Side-chain swaps in a minibinder against a RelE/ParE family toxin

A lysine on a target helix stands at the heart of this site, offering a binder both a long hydrocarbon stem and a positively charged tip. Near it lie arginines, small nonpolar residues and the edge of a strand. The target is a bacterial RelE/ParE family toxin from a type II toxin-antitoxin system, and the binder is a 72-residue miniprotein.

Target sequence: MAYDVILAPAAVQQFKALKAHVRAAVRDALETHLRQQPTRVSKSRIKRLRGLAQPEYRLRVEDIRVFYDVAEDTVDVLAIVTKAHAEQWLQEKGVADAESGLGEGER

Starting binder: QKDYENMPSKKEDEFLNKNYDKISKKFKKTKTYKEVEKKYKKEGVEFYGEMSEYEEGGKFVNKQLDKYRKKQ

Folding the sequences together gives this model.
């Protein structure tokens, strides 16, 4: 039922480097949402990132964005970044589907 | 997956909180910080966050925290 939430090395470093109140909020959100219902899409918290092979999902914690994949019994957290850097992170680290952006527009 | 870890414990949070500001100030005086700051300004990225939000800064902060932990 519950998922093990595990963090990539970069995400561990990003988590440890957060200021106290931000780190507490992120920890609470990971425990509240990702351990229990990591694929439960919502308007404000969890979004599925269509068009990408990785990451599959994004969790929003105020100004923080958590990018992750969901495996059989784990949530694999790839990054914990600010809203300001999220688009750049996705451009640099995201893995696009072979037809990303081609299948949604006119073609 | 091979290198993935559990979240740091709440005891680690307390240690991080105690030492974070001192280590962050030390990082901001390094050549690494100045190089990363210059890189982001050149790329037109607004630089409002702590350098600890970036890979280079996170590595520095974590390395210093490890040193502080061993010295206690």
């Amino acid at each position: 039922m519950a998922y093990d939430v595990i963090l990539a090395p970069a995400a561990v470093q990003q988590f440890k480097a957060l200021k106290a109140h931000v780190r507490a909020a992120v920890r609470d959100a990971l425990e509240t949402h990702l351990r229990q219902q990591p694929t439960r899409v919502s308007k404000s918290r969890i979004k599925r990132l269509r068009g990408l092979a990785q990451p599959e999902y994004r969790l929003r914690v105020e100004d923080i964005r958590v990018f992750y994949d969901v495996a059989e019994d784990t949530v694999d957290v790839l990054a914990i970044v600010t809203k300001a850097h999220a688009e750049q992170w996705l451009q640099e680290k995201g893995v696009a589907d072979a037809e990303s952006g081609l299948g949604e527009g006119e073609r | 997956q091979k290198d993935y870890e559990n979240m740091p414990s709440k005891k680690e949070d307390e240690f991080l909180n105690k030492n974070y500001d001192k280590i962050s100030k030390k990082f901001k005086k390094t050549k690494t910080y100045k190089e990363v700051e210059k890189k982001y300004k050149k790329e037109g990225v607004e630089f409002y966050g702590e350098m600890s939000e970036y890979e280079e800064g996170g590595k520095f902060v974590n390395k210093q925290l490890d040193k502080y932990r061993k010295k206690q």

All structures here are computed, and every effect on binding is a prediction that no experiment has checked.

That lysine is target K16, surrounded at the start by binder P8, E12, L16 and N62. The binder's opening loop runs along the target strand that carries I6 and L7, while its first helix faces target R23 and R27. Each variant is made from the best design so far, called the template, and compared with it.

1. Q1->F/P8->Q ranks far worse than the starting design, which remains the template. In the binder's opening loop, Q1 hydrogen-bonds to target D76, while P8 rests against target F15 and K16 and bonds to R27 through its backbone. Phenylalanine cannot make a side-chain hydrogen bond, and glutamine lacks the ring with which proline stiffens a loop. The variant cannot be placed reliably on the target, so its contacts are unknown, and either swap could be responsible.

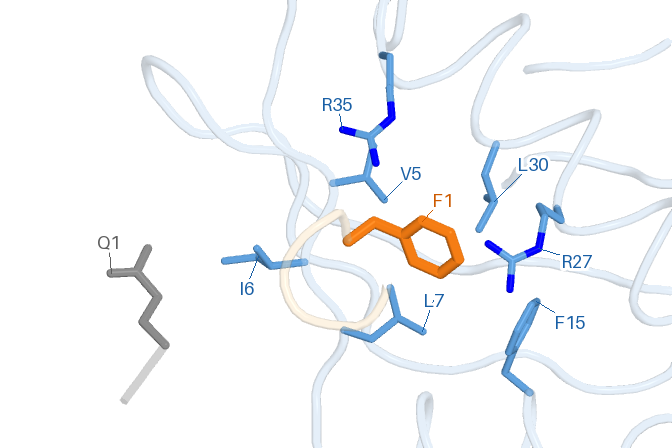
Q1->F overlaid on the template's pose, with the old side chain in gray, the new one in orange, and target residues including V5, I6 and L7 in blue. Here and below, any dashes link polar atoms that lie close in one sampled model; the text counts only contacts that most of the models share.

2. N17->L/E53->K is predicted to be strongly deleterious and is dropped. Binder N17, in the first helix, touches target A20 and hydrogen-bonds to R23, and binder loop residue E53 lies against target T82. No trustworthy arrangement emerges for the variant. Leucine cannot keep asparagine's polar bond, and lysine adds positive charge near an already basic site, but these possible costs cannot be separated.

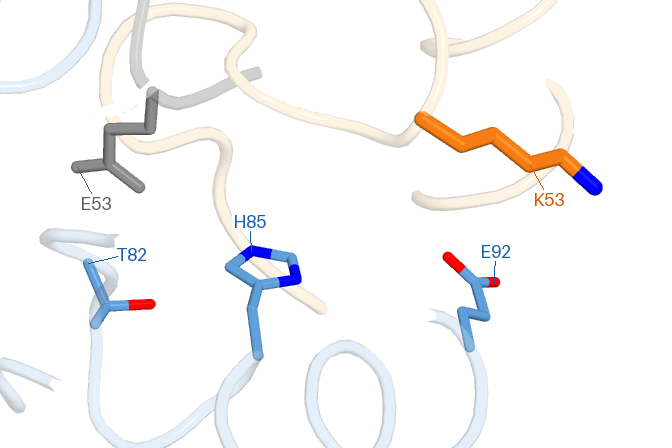
E53->K superimposed on the template's pose, near target T82, H85 and E92.

3. E53->N/Y54->G ranks worse, so the template stands. Where binder E53 leans on target T82, N53 only grazes H85. Binder Y54 has no lasting target contact, and G54 just brushes target Q14. Elsewhere, binder Y40 reaches target H85, while the backbone of binder S9 loses its hydrogen bond to target R27. Glycine may loosen the loop, though neither swap is tested alone.

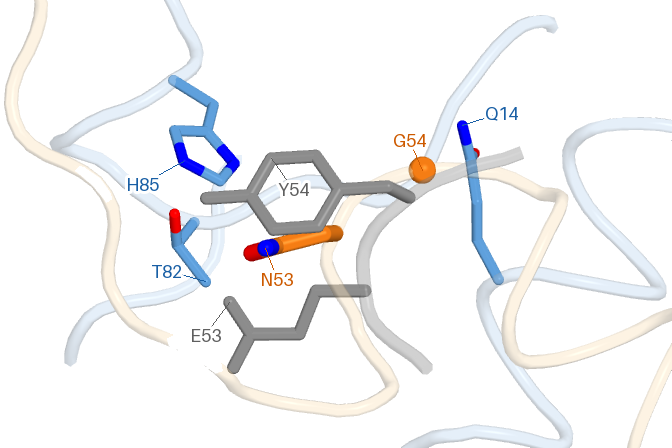
E53->N/Y54->G with target Q14, T82 and H85.

4. N6->Q is predicted to be neutral and is not kept. In the opening loop, binder N6 skims target V5 and I6, and the longer glutamine reaches far enough to hydrogen-bond to target D4. Meanwhile, the salt bridge from binder E12 to target K16 disappears. A new hydrogen bond does not by itself guarantee a better design.

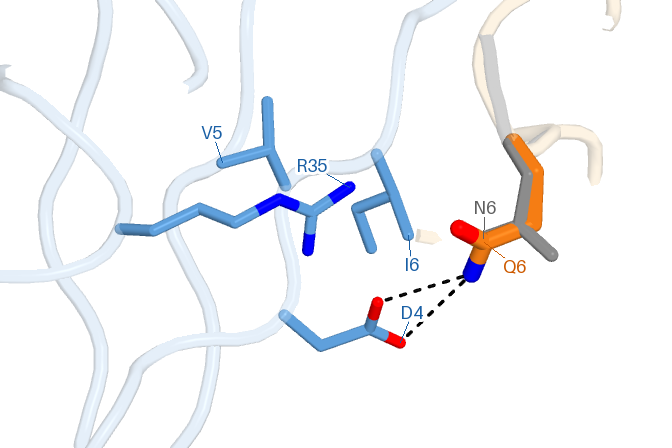
N6->Q beside target D4, V5, I6 and R35.

5. With L16->E, the binder is much less likely to bind, by the model, and the template is unchanged. Binder L16, in the first helix, nestles against target K16 and R23. Glutamate might seem a natural partner for these positive residues, yet the variant finds no dependable position on the target. Leucine probably serves by covering their hydrocarbon stems, a place where a carboxylate would be costly to bury.

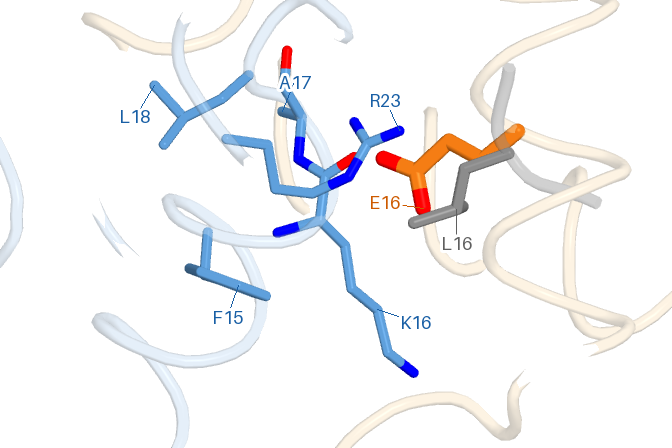
L16->E overlaid on the template's pose, among target F15, K16, A17, L18 and R23.

6. N6->M is expected to enhance affinity, and this variant becomes the template. Like asparagine, binder M6 makes only glancing contact with target V5 and I6, so the local contacts do not explain the gain. Farther away, binder Y20 gains a hydrogen bond to the backbone of target K19, and binder Y40 settles against target H85. Binder E12 gives up its salt bridge to target K16, and binder D13 its backbone hydrogen bond to target R23.

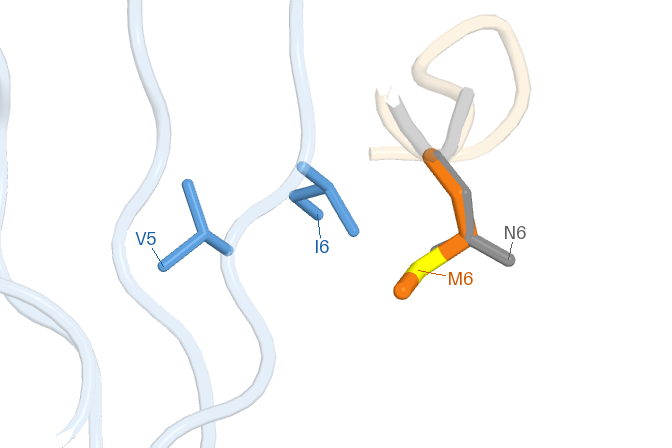
N6->M next to target V5 and I6.

7. N62->E ranks better and joins M6 in the template. Before the swap, binder N62, in the third helix, hydrogen-bonds to target K16. Glutamate turns this into a salt bridge and also lies against target Q13 and hydrogen-bonds to it. Its extra reach and negative charge plausibly suit the lysine's tip. At target H85, a hydrogen bond from binder E53 appears as the contact from binder Y40 is lost.

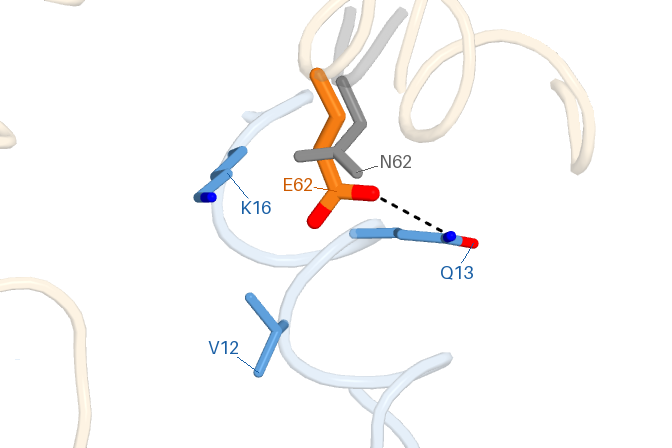
N62->E with target V12, Q13 and K16.

8. E46->K/E53->D is predicted to be beneficial, and both swaps are carried forward. Binder loop position 46 makes no persistent target contact with either side chain. Binder E53 rests on target T82 and hydrogen-bonds to T82 and H85, whereas the shorter D53 has only a backbone hydrogen bond with H85. These sparser contacts do not account for the improvement, and neither swap can take the credit alone.

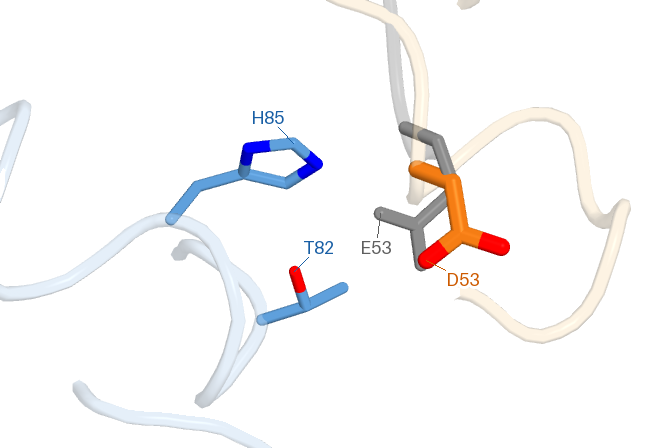
E53->D near target T82 and H85.

9. Y4->T is expected to reduce affinity sharply and is rejected. In the opening loop, binder Y4 spreads across target I6, L7, A8 and D76, while the small threonine scarcely reaches V5 and I6. The binder shifts. Its E5 loses both a backbone-to-backbone hydrogen bond with target L7 and contact with V12, and its M7 leaves target E31. New contacts from binder D13, N17 and Y48 to target R23, A20 and A84, respectively, do not compensate. The broad aromatic ring appears to anchor the loop along the strand.

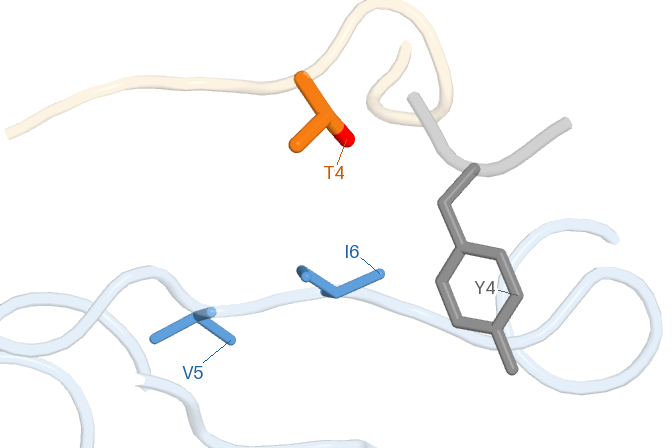
Y4->T near target V5 and I6, with the old binder superimposed on the new pose.

10. D3->E ranks worse, and the template keeps its aspartate. At this position in the binder's opening loop, both acids sit against target P9. The swap preserves the charge and adds a methylene group. The shorter side chain may fit the loop better, but the contacts show no cause.

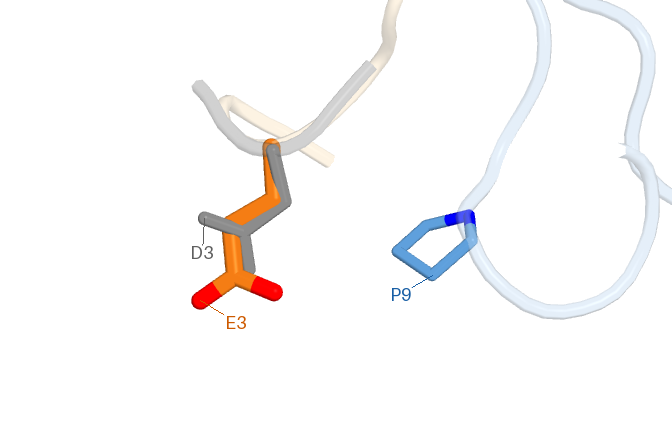
D3->E beside target P9.

11. D66->E is predicted to be harmless, though no improvement, and is not adopted. Neither acid holds a contact with the target from this spot in the binder's third helix. That is consistent with a conservative swap outside the interface having little effect.

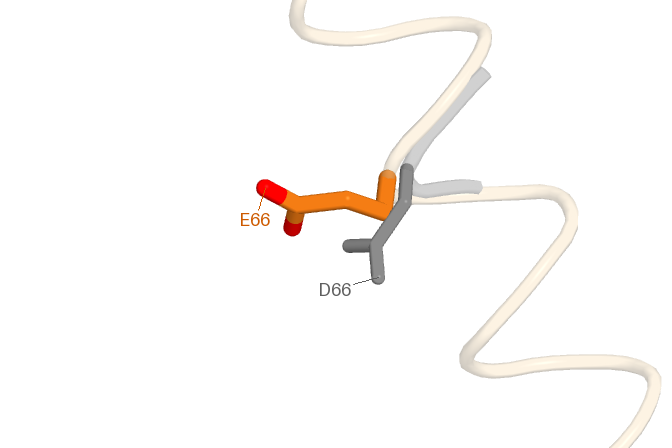
D66->E, with no target residue near enough to be drawn.

12. D3->E/V61->I ranks far worse and is discarded. Binder E3 again meets target P9, as D3 does, and in the third helix I61 touches target K16, as V61 does. Because the drop exceeds that of D3->E alone on the same template, isoleucine seems to add a penalty, at least in this pairing. Crowding near the lysine is possible, although the contacts do not reveal it.

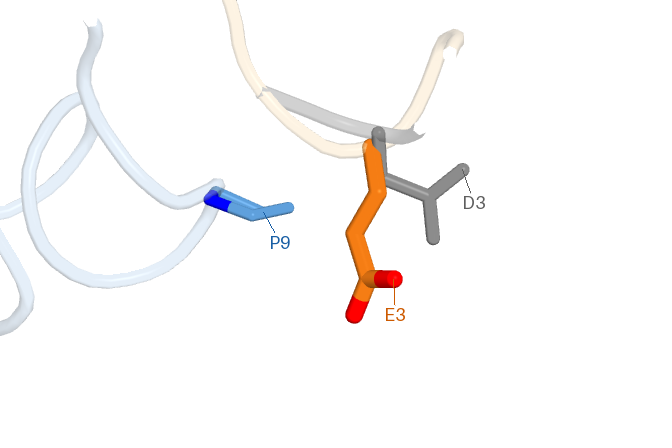
The D3->E swap of this variant, with target P9.

13. M6->Q ranks about the same, so methionine stays. Binder M6 lightly touches target V5 and I6, and Q6 adds equally faint contacts with target D4 and R35. Glutamine has now matched both asparagine and methionine, in different templates, so the earlier gain is weak evidence that this position needs a nonpolar side chain.

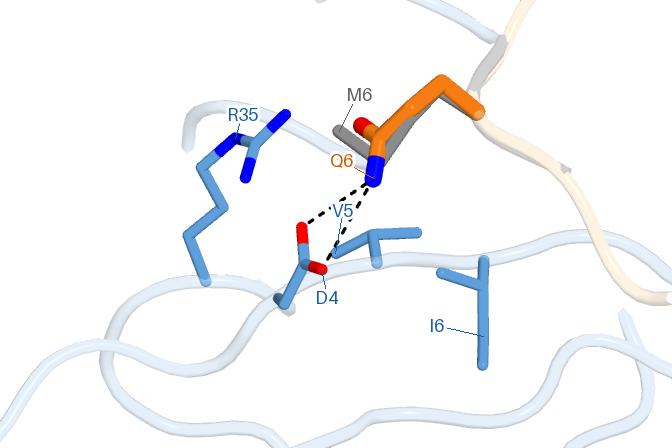
M6->Q among target D4, V5, I6 and R35.

14. L16->W is predicted to be very harmful and is not kept. Tryptophan retains leucine's contacts with target K16 and R23, adds A17, and hydrogen-bonds to the backbone of target K16 and L18. Binder N17, V61 and L65 also gain contacts. However, binder Y20 loses its hold on target A17 and its bond to the K19 backbone, and binder E62 loses its hydrogen bond to target Q13. The bulky ring seems to make room for itself at its neighbors' expense.

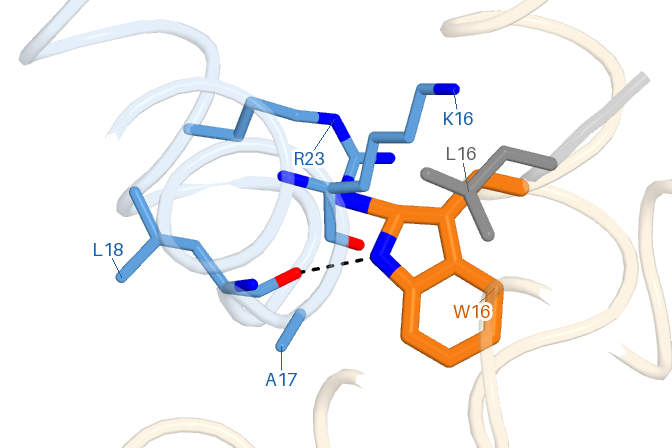
L16->W with target K16, A17, L18 and R23.

15. L16->Y makes binding much less likely, by the model, and leucine remains. Tyrosine still lies against target K16 and R23, while binder N17 gains contact with target A20 and binder D53 with target T82. As with tryptophan, the hydrogen bonds from binder Y20 to target K19 and from binder E62 to target Q13 vanish. Together with the glutamate result, this suggests that the position needs a side chain both nonpolar and moderate in size.

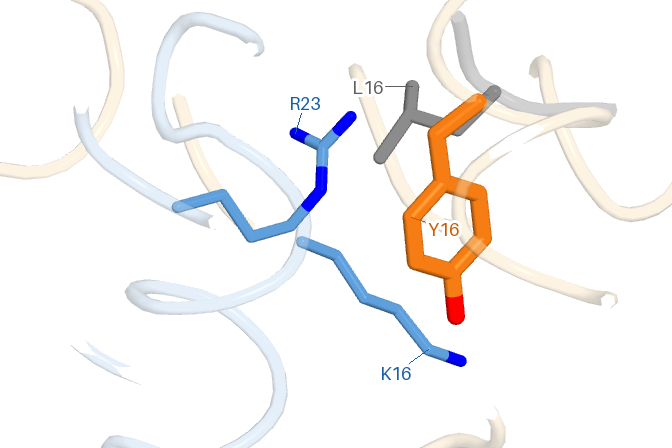
L16->Y beside target K16 and R23.

16. Q1->Y is expected to reduce affinity and is left behind. In the current template, binder Q1 rests on target I6, whereas tyrosine makes no sustained contact. The ring apparently finds nowhere to settle at this end of the chain, and the lost contact may explain the decline.

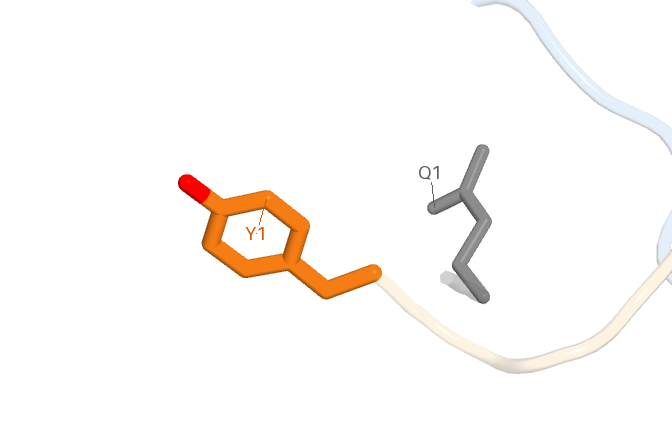
Q1->Y with the old binder overlaid on the new pose and no target residue near enough to be drawn.

17. E62->N ranks far worse, so the template keeps glutamate. Restoring the binder's original asparagine leaves a hydrogen bond to target K16 but removes the salt bridge, the close packing against K16 and Q13, and the hydrogen bond to Q13. This position has now been swapped alone in both directions, and both predictions favor the longer, charged side chain.

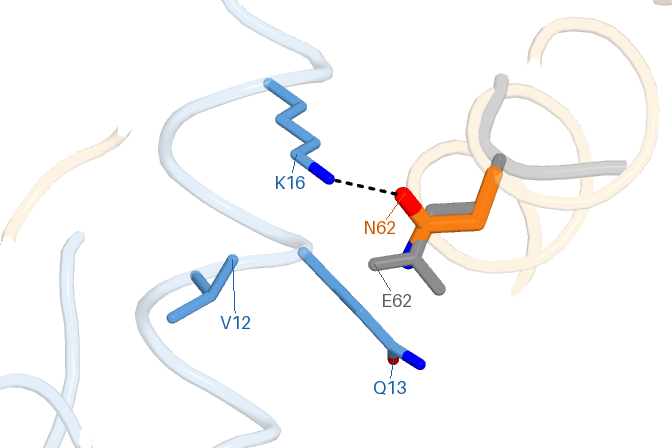
E62->N with target V12, Q13 and K16.

The best design overall is variant 8, which carries N6->M/E46->K/E53->D/N62->E. It ranks far better than the start, and its interface is predicted with confidence.

Final binder: QKDYEMMPSKKEDEFLNKNYDKISKKFKKTKTYKEVEKKYKKEGVKFYGEMSDYEEGGKFVEKQLDKYRKKQ

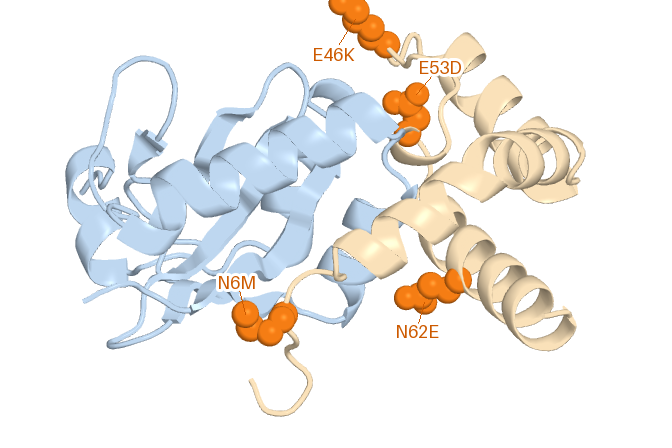
The whole final complex, with the target in pale blue, the binder in pale orange, and side chains that differ from the start as orange spheres.

The predictions favor a binder that serves both parts of target K16, with compact nonpolar side chains against it at binder L16 and V61, and a glutamate at binder position 62 to pair with its charge and reach target Q13. Along the target strand, they favor the aromatic binder Y4, which appears to hold the backbone of binder E5 against target L7. Nearby in the binder, aspartate is preferred to glutamate at position 3, and glutamine to tyrosine at position 1.

Other parts of the modeled interface are never swapped alone. Binder M7 and P8 cover nonpolar target residues L7, F15 and L30, binder D13 pairs with target R23 and R27, and binder N17 hydrogen-bonds to R23. Binder Y20, E50 and S52 hold the target stretch from A17 to K19. Binder K46 and D53 are supported only as a pair, and positions 6 and 66 tolerate the swaps tried. The predictions argue against shrinking binder Y4, removing the charge of binder E62, or putting an acid or an aromatic ring at binder position 16, even when the larger side chain brings new contacts.